The starting design was a nanobody modeled against the H/ACA RNA-protein complex protein Gar1 from Thermoprotei, lying across a patch of strands and the loops beside them.

Target sequence: MRPIGKVRLFTRNKNLLVEAGEVPEIGEKVYDEKMAVVGYVYDVIGPVSAPFVLVKVDESRWKPEAFIGKILYWKGSPRRNGKKKRGVKTHVGR

Starting nanobody: DVQLVESGGGLVQPGGSLRLSCAASESIIRINPMAWYRQGPGEQRELVAVILSGGDIAYADSVKGRFTISRDNAKNMVYLLMSNLRPEDTAVYYCNRGWGGPWGQGTQVTVSS

Predicted starting complex, target first:
């Protein structure tokens, strides 16, 4: 699990704005510190040097307000250049 | 290339109001998140308000209840209506689209008696 960054604000529609050190691809799942699924990356805004990642929260399970000040996580990208899921270059008997 | 031009700043007394405008050279405002930032003397630039493509909105706590962000897609404009202004709102205000781009010149807001 890799940190995205700290939750700074939430929107009127209860989406989270995360002040990001790393920017996941849109649609990636987002996790809390206990590895529970919180939601997914909805959008990215702001300048390249200080981006905010927008996270759509599963409101049936979570109160979005409770995440203010907390770090959210993602699993990271396992691929380098668009390779298929494992097996293409990774089965080389290294 | 797309340019964003801020205007509407000025000198105003505490408790006063101003409406800032952000004009785009193209129809990017309808399809992009748009945001207002500000930078006070000796301070870092901070997010003030954002309006997302679908119309969802967020405000910094320091301006919530006093400032209103809005968008007019037909005129290709984003606005920041500032009410009940305080001396600590003194800053250069910038608009930017949500996905970056260079900063414009901004518009100076000065709240002083």
């Amino acid at each position: 699990m890799r940190p995205i960054g700290k939750v700074r604000l939430f929107t009127r529609n209860k989406n989270l704005l995360v002040e990001a050190g790393e920017v996941p691809e849109i649609g990636e799942k987002v996790y809390d510190e206990k590895m529970a699924v919180v939601g997914y990356v909805y959008d990215v805004i702001g300048p390249v040097s200080a981006p905010f990642v927008l996270v759509k929260v599963d409101e049936s399970r979570w109160k979005p307000e409770a995440f203010i000040g907390k770090i959210l996580y993602w699993k990271g990208s396992p691929r380098r250049n668009g390779k298929k899921k494992r097996g293409v270059k990774t089965h080389v008997g290294r | 290339d797309v340019q964003l031009v801020e205007s509407g700043g000025g000198l105003v007394q505490p408790g006063g109001s101003l409406r800032l405008s952000c004009a785009a050279s193209e129809s990017i405002i309808r399809i992009n998140p748009m945001a207002w930032y500000r930078q006070g003397p000796g301070e870092q630039r901070e997010l003030v308000a954002v309006i997302l493509s679908g119309g969802d909105i967020a405000y910094a706590d320091s301006v919530k209840g006093r400032f209103t962000i809005s968008r007019d897609n037909a005129k290709n404009m984003v606005y920041l209506l500032m009410s009940n202004l305080r001396p600590e709102d003194t800053a250069v205000y910038y608009c930017n689209r949500g996905w970056g781009g260079p900063w414009g010149q901004g518009t100076q807001v000065t709240v002083s008696s």

Residues are numbered sequentially along each chain, not by an antibody scheme. The binder's P33, V50 and L52 gathered around target I45, while its D56 and I57 hydrogen-bonded to the stretch around target R12. In CDR3, G98 and G100 made backbone hydrogen bonds with target G46, and W99 rested against target V44. All structures and effects on binding here were computed, and none was tested experimentally.

The first trial, L52N in CDR2, was predicted to bind more weakly. The leucine had covered target I45 and L54, and the variant could not be placed reliably. A polar amide was probably a poor partner for those hydrocarbon side chains.

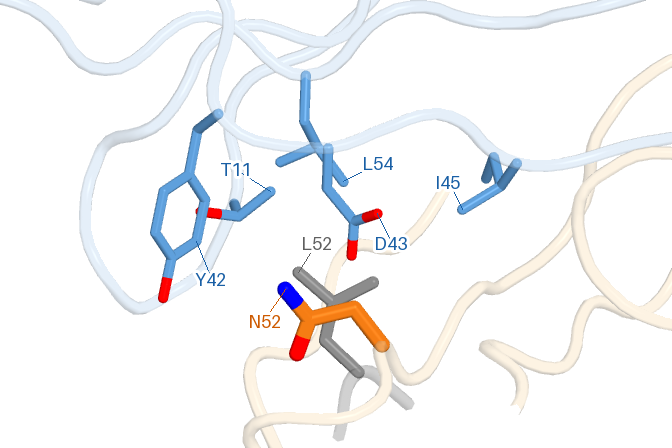
L52N near target I45 and L54, with the old side chain gray, the new one orange and target residues blue. These views use one predicted model apiece and draw its polar contacts as dashes; the discussion ignores those that don't recur across predictions.

Trial 2 combined L52W and A58N in CDR2 and ranked far worse. Binder L52 had touched target I45 and L54, and A58 had touched target T11. Both replacements were larger and may have crowded the interface, but the pose was uncertain and neither was tested alone.

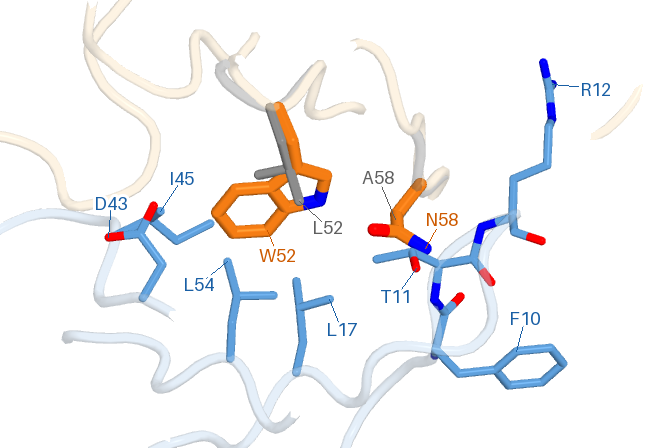
L52W and A58N laid onto the earlier pose, near target T11, I45 and L54.

Y59G, also in CDR2, was expected to reduce affinity in trial 3, and gave no dependable pose. The tyrosine had only grazed target L9 and R12, so its contacts did not explain the result. Glycine may have loosened the binder's own structure.

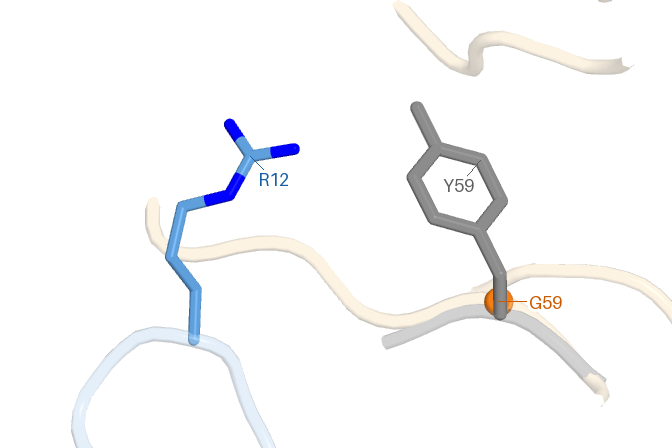
Y59G laid onto the earlier pose, beside target R12.

In trial 4, G100A in CDR3 was predicted to be advantageous and became the best design so far. The glycine's backbone bond to target G46 disappeared, and the alanine merely brushed target A50. The pose shifted: binder V50 moved from target I45 to L17, P33 reached target G46, and W99 reached target E19. Binder L47 left target F52, and D56 lost its bond to target N15. The benefit seemed to come from this reseating more than from the methyl group's own contact.

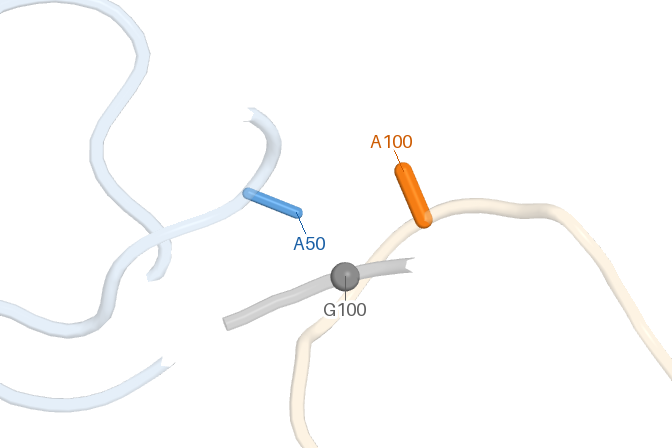
G100A beside target A50, with the old binder laid onto the new pose.

Trial 5 added P33L in CDR1, which was predicted to bind far more tightly and was kept. Proline had touched target I45 and G46, whereas leucine spanned I45 and F52, plausibly burying more hydrophobic surface. Neighboring binder N32 now lay against target I45 and hydrogen-bonded to the backbone of target G46, and binder L47 regained target F52.

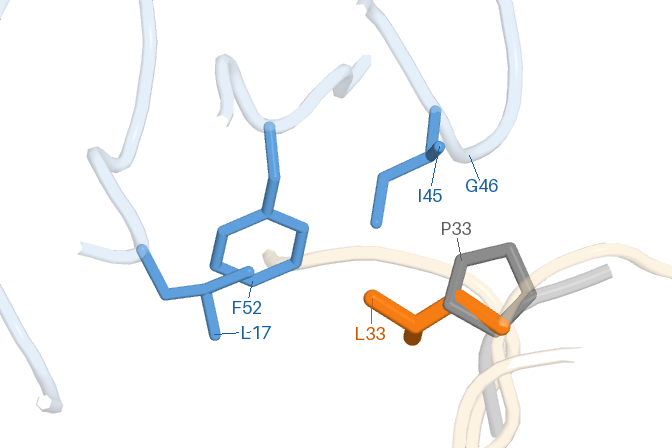
P33L among target L17, I45, G46 and F52.

G98I in CDR3 ranked far worse than that design in trial 6. The glycine had lightly skimmed target P47, A50 and F52. Isoleucine pressed against P47, but binder W99 lost its contact with target A50 and its bond to the P51 backbone, and binder L47 lost target F52. The branched side chain apparently disturbed its neighbor's fit.

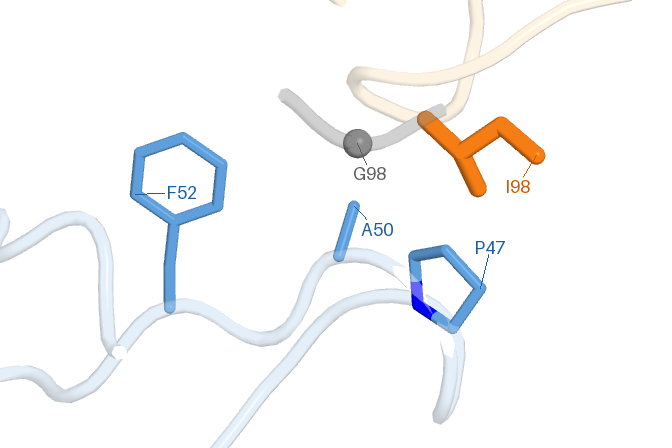
G98I near target P47, A50 and F52.

Trial 7, W99K in CDR3, was predicted to destabilize the complex. Tryptophan had lain against target E19, A20, A50, P51 and F52, hydrogen-bonding to the backbone of A50 and P51. Lysine formed a salt bridge with E19 instead, and binder A100 reached target P47. An exposed charge pair was probably a poor trade for the ring's broad coverage.

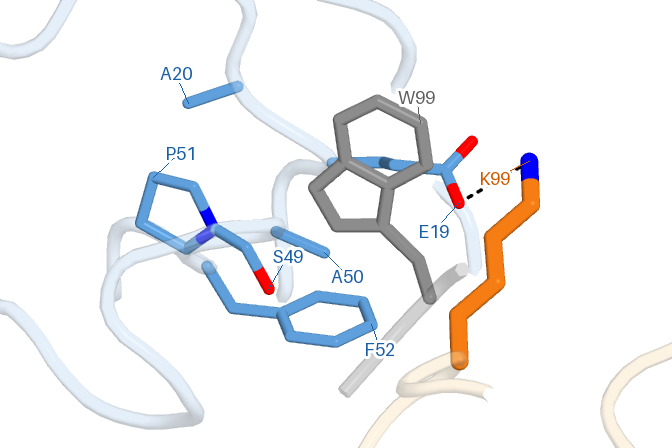
W99K near target E19, A20, A50, P51 and F52.

The CDR1 change L33S was predicted to be severely damaging in trial 8. Where leucine had bridged target I45 and F52, the small, polar serine scarcely reached I45. The pose moved, binder N32 lost its hold on target I45 and G46, and W99 swung over to target V44 and V48. Position 33 thus appeared to anchor the whole arrangement.

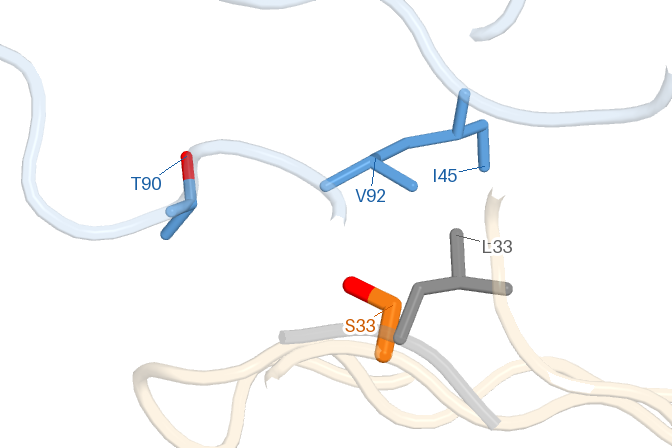
L33S near target I45, T90 and V92, with the old binder laid onto the new pose.

Trial 9 tried W99F in CDR3, which ranked worse. Phenylalanine kept target E19, A50 and F52, but gave up A20, P51 and the hydrogen bonds. Aromatic character alone seemed insufficient, since the smaller ring covers less surface and lacks tryptophan's NH donor.

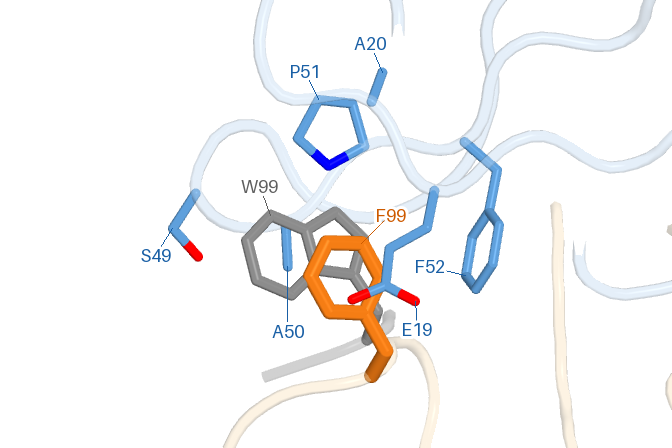
W99F near target E19, A20, A50, P51 and F52.

With V50T in CDR2, trial 10 was predicted to bind more weakly. Valine had touched target L9 and L17, while threonine kept only L17. The two side chains are similar in shape, so the likely cost was a hydroxyl facing leucines.

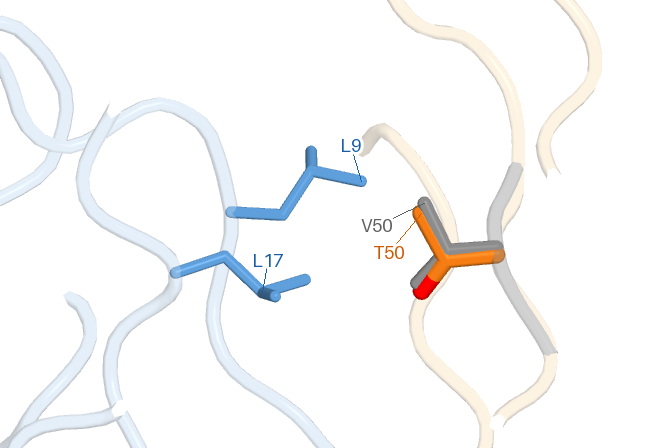
V50T beside target L9 and L17.

Trial 11 paired D56V in CDR2 with G98E in CDR3 and was expected to reduce affinity sharply. No trustworthy pose emerged. The aspartate had hydrogen-bonded to target T11 and the backbone of R12 and N13, which valine's side chain cannot do. Glutamate brought bulk and charge to a position near target P47, A50 and F52. Either change could have been responsible.

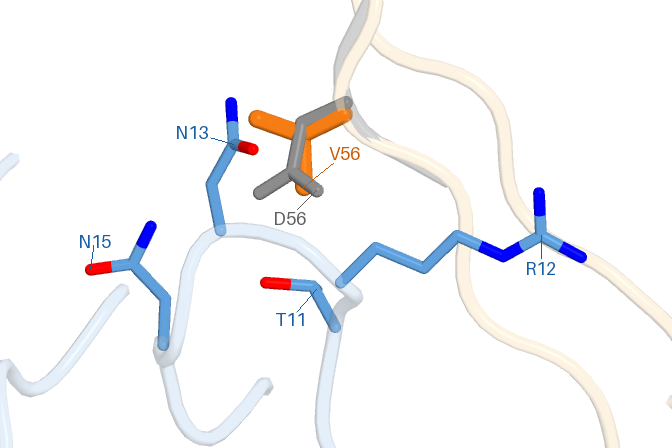
D56V laid onto the earlier pose, near target T11, R12, N13 and N15.

N32L in CDR1 was predicted to be tolerated in trial 12, ranking about level, and was not carried forward. Leucine kept target I45 and reached target R94, but dropped asparagine's bond to the G46 backbone. Binder V50 lost target L9, and L52 lost target I45 and L54. The contacts did not clearly explain why these losses cost so little.

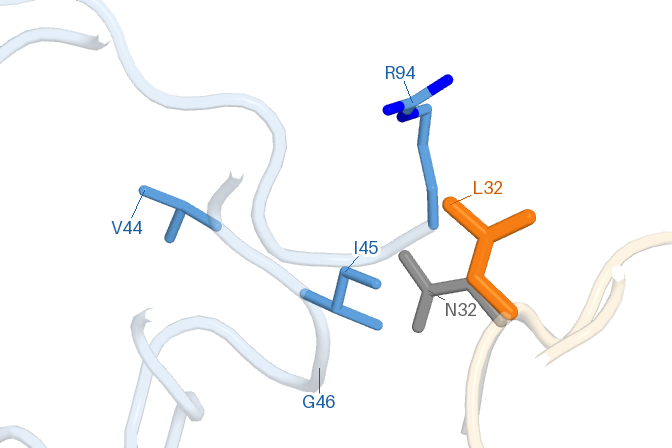
N32L near target V44, I45, G46 and R94.

In trial 13, G98R in CDR3 ranked worse. Arginine lay against target P47 and A50, which glycine had only skimmed, and binder R97 also reached P47. However, binder L47 lost target F52 and V50 lost target L9. As with isoleucine, making room for a side chain here seemed to cost contacts elsewhere.

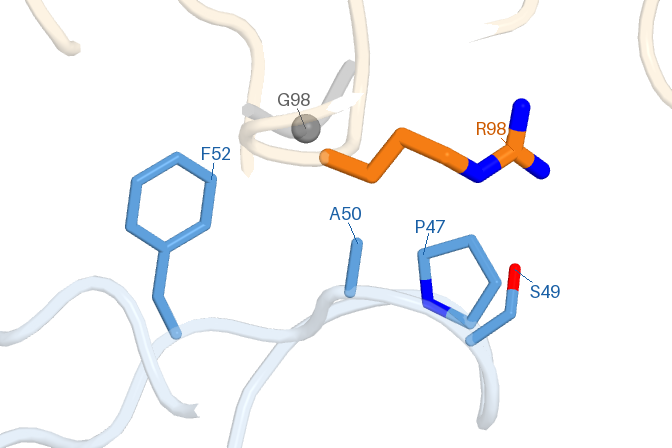
G98R near target P47, S49, A50 and F52.

Trial 14, N32L in CDR1 with D56E in CDR2, was predicted to destabilize the complex greatly, and its pose was unreliable. Because removing the asparagine's bond to target G46 had been tolerated alone, D56E was the likelier cause. Glutamate keeps the charge, but its extra length may have spoiled the hydrogen bonds to target T11, R12 and N13.

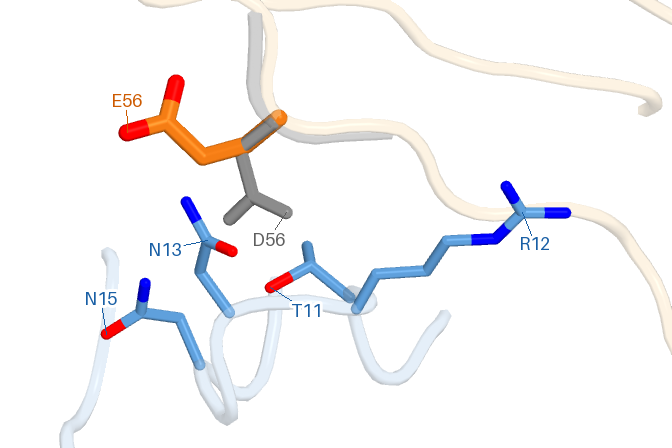
D56E laid onto the earlier pose, near target T11, R12, N13 and N15.

L33N in CDR1 and W99I in CDR3 together ranked far worse in trial 15. The asparagine kept target I45 and hydrogen-bonded to target D43, but lost F52. The isoleucine abandoned tryptophan's site for target V44, V48 and a backbone bond with G46. The pose shifted, and binder N32 lost target I45 and G46. The new bonds apparently could not replace the lost packing, though the changes' separate shares were unknown.

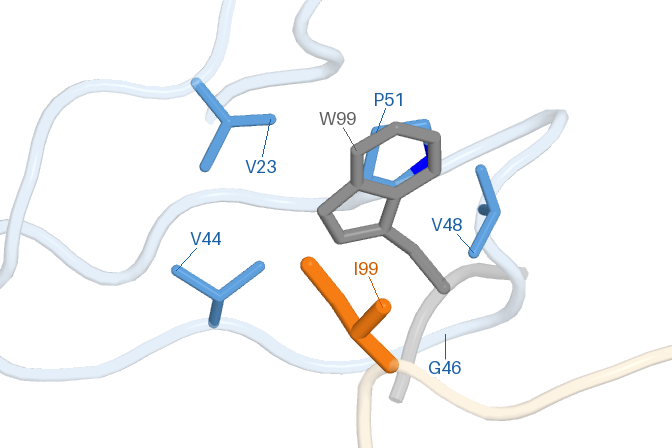
W99I near target V44, G46, V48 and P51, with the old binder laid onto the new pose.

Trial 16 made N32D and L33I in CDR1, was expected to enhance affinity, and replaced the best design so far. Aspartate preserved asparagine's contact with target I45 and its bond to the G46 backbone. Isoleucine kept target I45 and F52 and added L17, although binder L47 lost target F52. Fuller hydrophobic packing may have helped, but neither change was isolated.

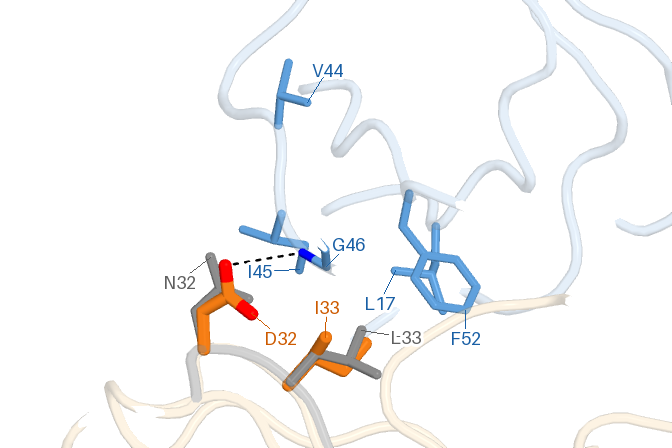
N32D and L33I among target L17, I45, G46 and F52.

This was the best design overall. It carried N32D, L33I and G100A, ranked far better than the start, and had a confidently predicted interface.

Final nanobody: DVQLVESGGGLVQPGGSLRLSCAASESIIRIDIMAWYRQGPGEQRELVAVILSGGDIAYADSVKGRFTISRDNAKNMVYLLMSNLRPEDTAVYYCNRGWAGPWGQGTQVTVSS

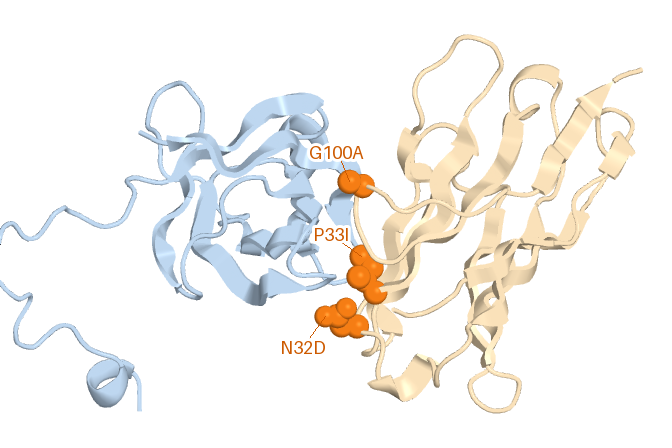
The final complex, with the target pale blue, the binder pale orange and side chains that differ from the start as orange spheres.

For this target, the predictions favored a hydrophobic center with hydrogen bonds at its edges. Binder position 33 did best with leucine or isoleucine against target I45 and F52, supported by binder V50 over target L9 and L17 and by binder L52 over target I45 and L54. Tryptophan was preferred at 99, where it covered target E19, A20 and A50 to F52 and bonded to the backbone. The short carboxylate of binder D56 appeared to suit target T11 to N13, while position 32 accepted polar or nonpolar side chains. Alanine was favored over glycine at 100.

The predictions argued against polar replacements at binder positions 33, 50 and 52, bulky side chains at 98, smaller ones at 99, and glycine at 59. A new salt bridge or hydrogen bond did not rescue designs that gave up broad packing.